Interviewer: The target is an F5/8 type C domain-containing protein from Pseudomonadota.

Target sequence: MAKILVTKYENQADATVCEVAYESQADLCWYETPYEQQAQGDAKWLFVDYESQASFKIFKVKYEGQADIKAFQVKYPEQAGWRNAAHKFVGKMG

Starting nanobody sequence: QVQLQESGGGLVQPGGSLRLSCAASGTIFSLSSMGWYRQAPGKERELVASITSNGIPPYAESVEGRFTISRDNVKNTLYLQMNSLKPEDTAMYYCRDRTRNSWGQGTQVTVSS

Designer: Every structure and outcome here is a computational prediction, not an assay result.

Interviewer: What happens with tryptophan in place of Ile56, in the binder's CDR2 loop?

Designer: It is expected to be a much weaker binder. Ile56 rests against the target's Pro34 and Tyr35, and the variant has no reliable pose. The indole may be too bulky there.

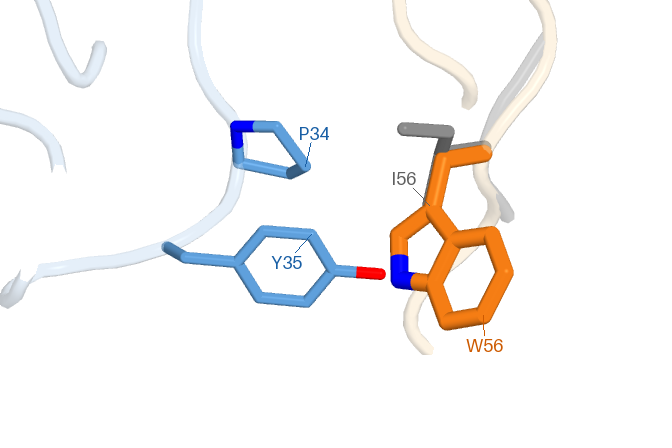
Tryptophan (orange) in place of Ile56 (gray), overlaid on the earlier pose, with target Pro34 and Tyr35 (blue). The close-ups each come from a single predicted structure, whose polar contacts are dashed; the description keeps to bonds found in a majority of the models.

Interviewer: And arginine in place of Ser33 in CDR1, with alanine in place of Thr52 in CDR2?

Designer: Much weaker binding is expected. Ser33 hydrogen-bonds to target Glu32 and touches Phe47, while Thr52 lies against Glu32 and Pro34. The variant cannot be placed confidently, and neither substitution can be blamed alone.

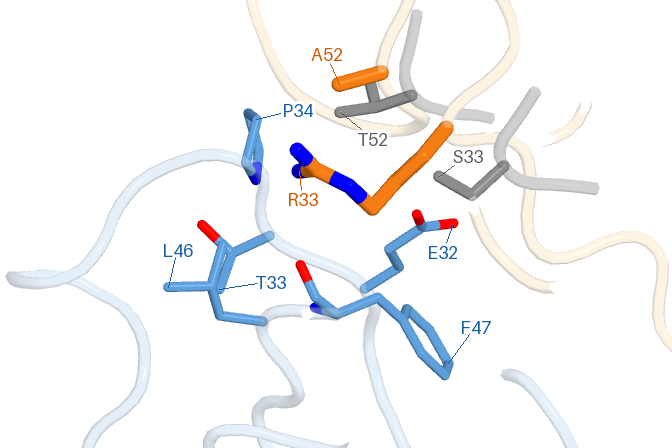
Arginine in place of Ser33 and alanine in place of Thr52, with target Glu32, Pro34 and Phe47.

Interviewer: What about asparagine in place of Thr52, plus arginine in place of Thr99 in CDR3?

Designer: This too is expected to be a far weaker binder. Thr99 touches target Trp30 and Phe47, and its backbone bonds to Lys60. With two contact sites altered and no trustworthy pose, the cause stays open.

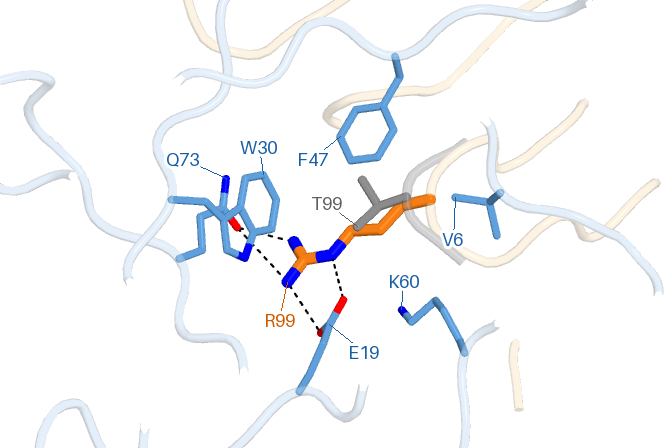
Arginine in place of Thr99, with target Trp30, Phe47 and Lys60.

Interviewer: And glutamate in place of Thr52, alone?

Designer: Predicted binding is far weaker, with no dependable pose. Threonine sits against target Glu32, so a longer, negative side chain plausibly brings crowding and repulsion.

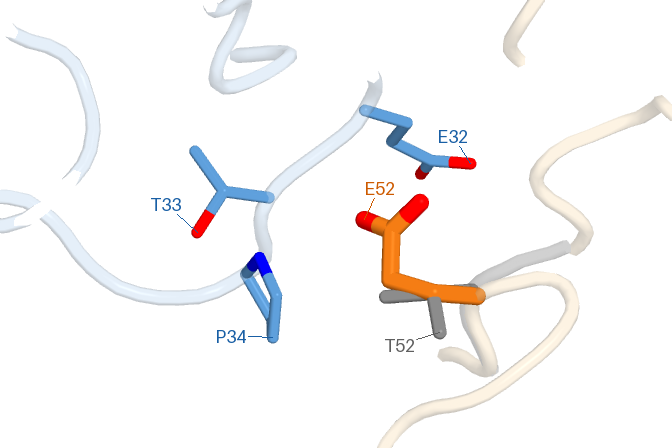
Glutamate in place of Thr52, overlaid on the earlier pose, with target Glu32, Thr33 and Pro34.

Interviewer: How does phenylalanine in place of Ile56 fare?

Designer: It is expected to bind about as well, so the starting design remains the current lead. The ring keeps the contact with target Pro34 but loses Tyr35, which suggests Pro34 matters more.

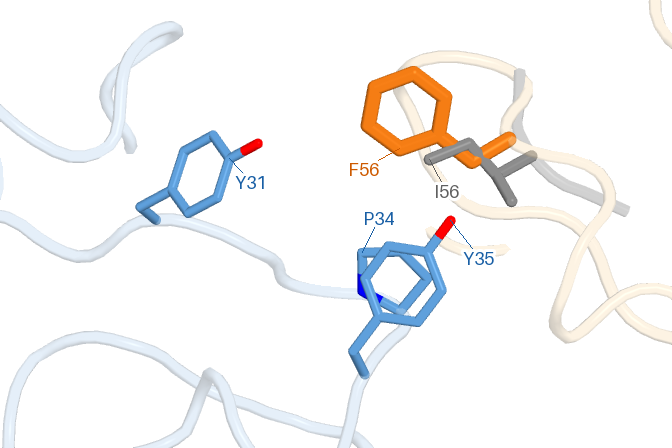
Phenylalanine in place of Ile56, with target Tyr31, Pro34 and Tyr35.

Interviewer: What of histidine in place of Ser33, with alanine in place of Ser53 in CDR2?

Designer: The pair is expected to make a much weaker binder, and its pose is uncertain. Both serines hydrogen-bond to target Glu32, and Ser53 also bonds to Gln73. Lost hydroxyls or histidine's bulk could be responsible.

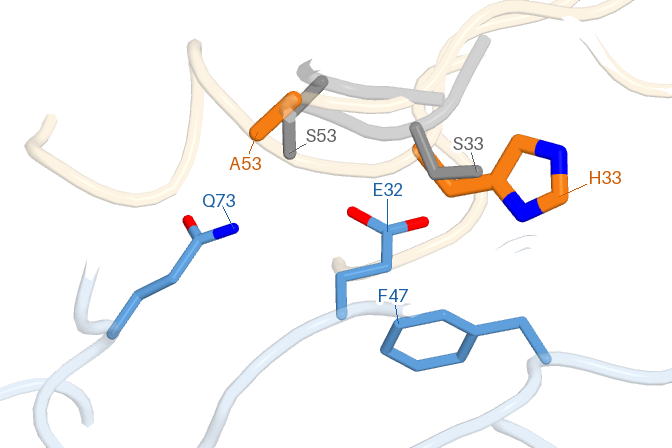
Histidine in place of Ser33 and alanine in place of Ser53, with target Glu32, Phe47 and Gln73.

Interviewer: And asparagine in place of Ser33, with isoleucine in place of Asn101 in CDR3?

Designer: Again, expected binding is far weaker. Asn101 lies against target Val6 and bonds to its backbone, so both substitutions replace hydrogen-bonding residues. No credible pose emerges, and their effects cannot be separated.

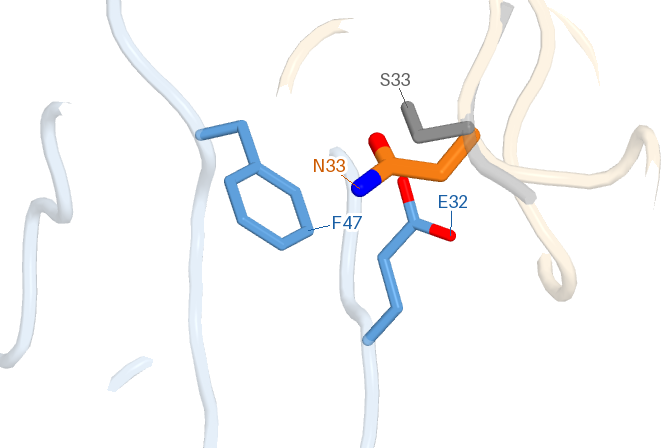
Asparagine in place of Ser33, overlaid on the earlier pose, with target Glu32 and Phe47.

Interviewer: What does valine in place of Pro58 do in CDR2?

Designer: It is expected to be a much stronger binder and becomes the current lead. Both residues touch target Pro34, so the contacts do not explain the gain. Removing proline's ring might let the backbone settle more comfortably.

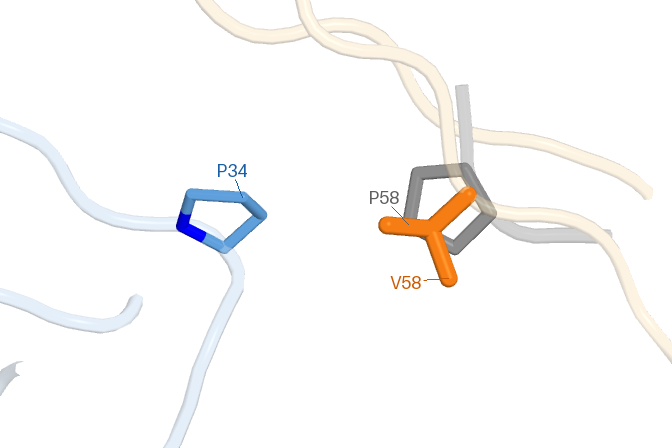
Valine in place of Pro58, with target Pro34.

Interviewer: With Val58 kept, what about threonine in place of Asn54 in CDR2?

Designer: Expected binding is essentially unchanged, and the substitution is not kept. Asn54 bonds to the backbone of target Lys75, whereas threonine makes no lasting contact. That bond appears to contribute little here.

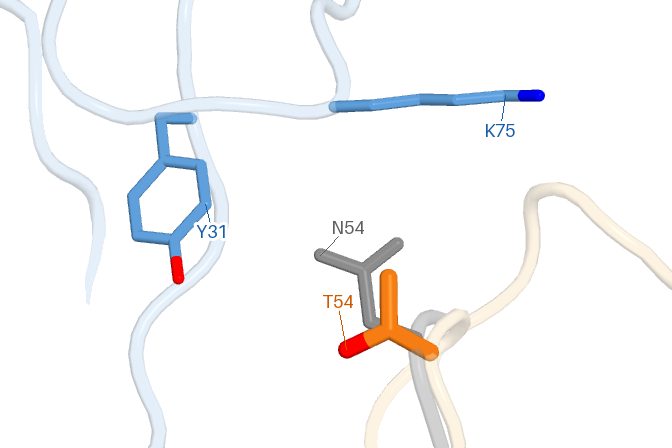
Threonine in place of Asn54, with target Tyr31 and Lys75.

Interviewer: And leucine in place of Ile56?

Designer: It is expected to bind much like the current lead, so Ile56 stays. Like phenylalanine, leucine holds target Pro34 and gives up Tyr35. The position seems to accept several hydrophobic shapes smaller than tryptophan.

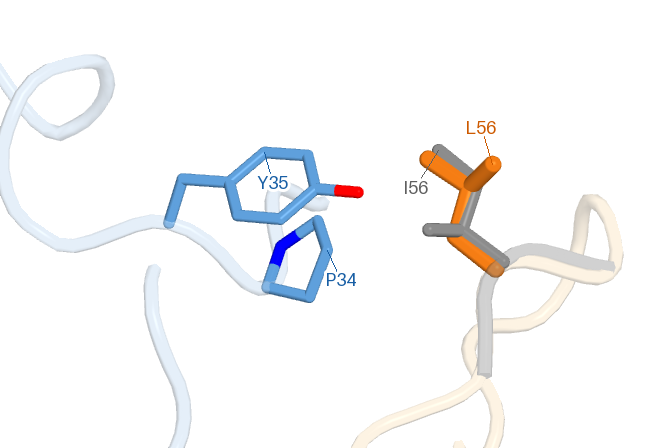
Leucine in place of Ile56, with target Pro34 and Tyr35.

Interviewer: How about asparagine in place of Arg100 in CDR3?

Designer: A stronger binder is expected, and it becomes the current lead. A salt bridge to target Glu19 gives way to a hydrogen bond with Lys60. The binder's Leu31 and Thr99 also lose their packing against target Gln73 and Phe47, respectively. A neutral amide may suit the neighborhood of Lys60 better than another positive charge.

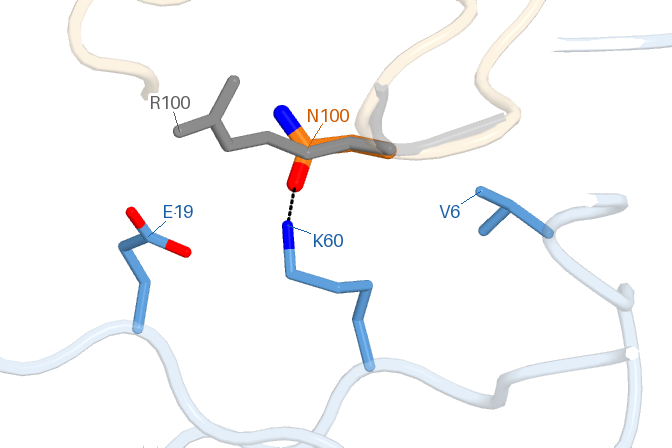
Asparagine in place of Arg100, with target Val6, Glu19 and Lys60.

Interviewer: From there, what does leucine in place of Asn101 give?

Designer: It is expected to be a weaker binder. Leucine touches target Val6, Thr7 and Lys8, but the bond to Val6's backbone disappears. Elsewhere, binder Thr99 gains packing against target Lys60, while binder Arg98 loses it against Phe47. The added contact apparently cannot repay those losses.

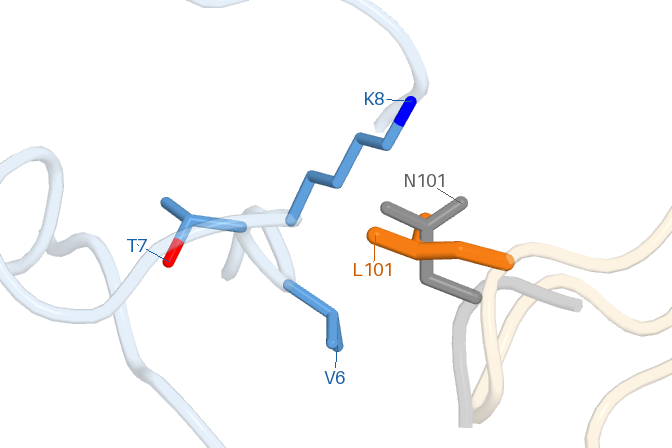
Leucine in place of Asn101, with target Val6, Thr7 and Lys8.

Interviewer: And glutamine in place of Asn54, with lysine in place of Arg96 in CDR3?

Designer: Together they are expected to give a stronger binder, and both enter the current lead. Asn54 by now only grazes target Tyr31 and Lys75, whereas the longer glutamine lies against Lys75 and bonds to its backbone. Lys96 preserves the salt bridge to target Asp49, and binder Thr99 regains contact with Phe47. This trial cannot assign the credit to either substitution.

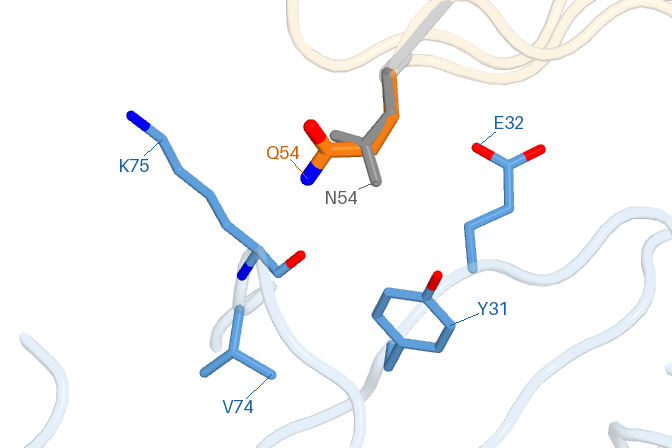
Glutamine in place of Asn54, with target Tyr31, Glu32, Val74 and Lys75.

Interviewer: What about valine in place of Arg98 in CDR3?

Designer: The prediction is a much weaker binder, with no settled pose. Arg98 forms a salt bridge with target Asp49, rests against Phe47 and bonds to its backbone. Valine has neither the reach nor the charge.

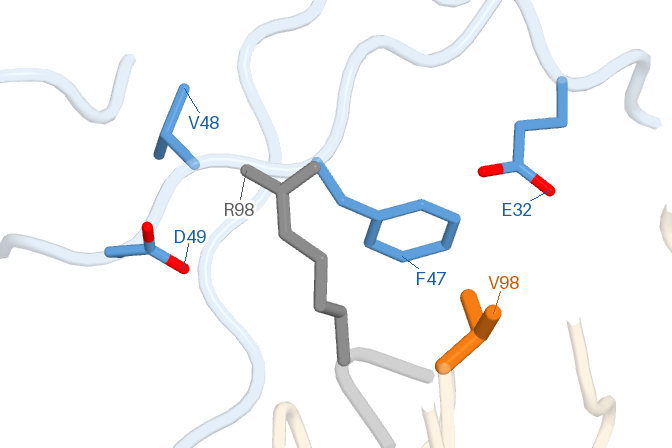
Valine in place of Arg98, with target Glu32, Phe47, Val48 and Asp49.

Interviewer: And serine in place of Arg98?

Designer: Much weaker binding is expected here too. Serine only brushes target Val6, Phe47 and Asp49, so a small polar group seems unable to take over arginine's roles.

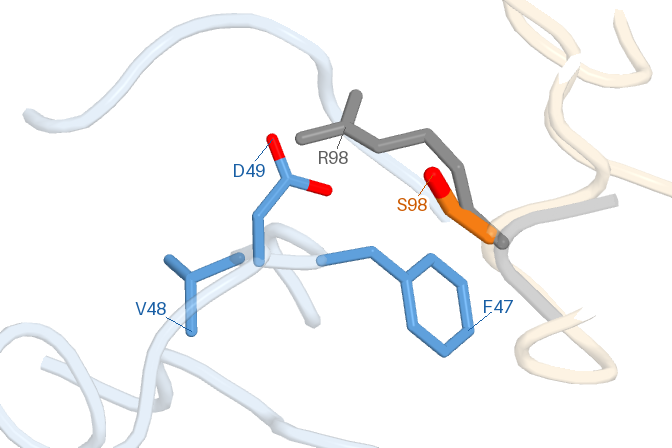
Serine in place of Arg98, with target Phe47, Val48 and Asp49.

Interviewer: How does valine in place of Asn101 fare?

Designer: It is expected to be a weaker binder. Valine still touches target Val6 but cannot bond to its backbone, and binder Thr99 loses its Phe47 contact and Lys60 bond. As with leucine, the missing amide is a likely cause.

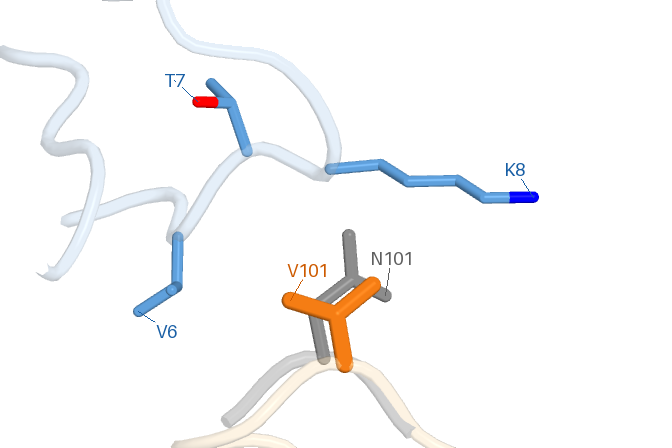
Valine in place of Asn101, with target Val6, Thr7 and Lys8.

Interviewer: What of isoleucine in place of Leu31 in CDR1, with alanine in place of Ser53?

Designer: Comparable binding is expected, and neither is kept. Leu31 hardly reaches target Gln73, while isoleucine touches both Gln73 and Glu19. Alanine keeps the backbone bond to target Glu32 but loses serine's side-chain bonds to Glu32 and Gln73. The effects may cancel, or both may be small.

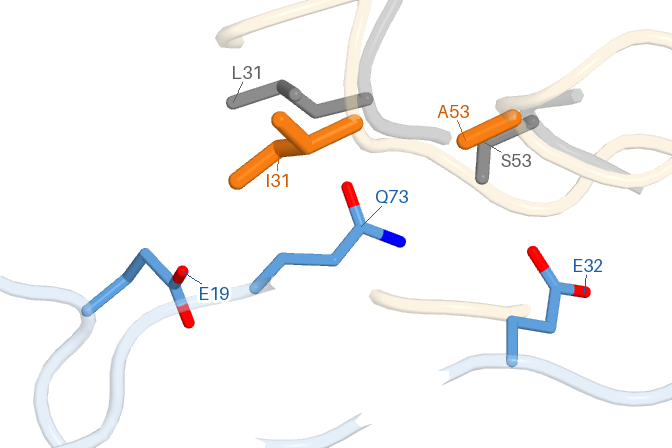
Isoleucine in place of Leu31 and alanine in place of Ser53, with target Glu19, Glu32 and Gln73.

Interviewer: Which design comes out best overall?

Designer: The one carrying Gln54, Val58, Lys96 and Asn100. It has a confidently modelled interface and is expected to be a much stronger binder than the start.

Its sequence: QVQLQESGGGLVQPGGSLRLSCAASGTIFSLSSMGWYRQAPGKERELVASITSQGIPVYAESVEGRFTISRDNVKNTLYLQMNSLKPEDTAMYYCKDRTNNSWGQGTQVTVSS

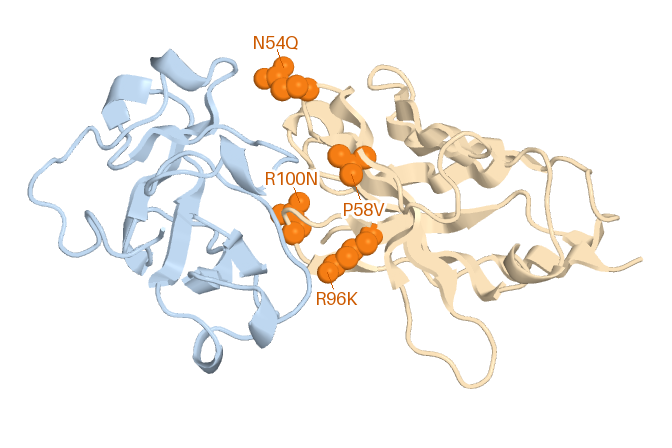
The final complex, with the target pale blue, the binder pale orange and side chains that differ from the start as orange spheres.

Interviewer: What does this target want from a binder?

Designer: The predictions favor positive charge facing target Asp49, from Lys96 and Arg98, beside a hydrogen bond from the binder's framework Tyr37. Arg98 also grips target Phe47, helped by Thr99. Further along CDR3, they favor neutral amides: Asn100 for target Lys60 and Asn101 for the backbone of Val6.

Around target Glu32, they favor the small, polar Ser33 and Thr52, although Ser33 is only ever changed alongside another residue. Target Pro34 suits valine at binder position 58 and a moderately sized hydrophobic residue at 56. Gln54 reaches target Lys75, though its benefit is seen only together with Lys96.

They argue against tryptophan at 56, glutamate at 52, short side chains at 98, and trading the hydrogen bond at 101 for hydrophobic contact.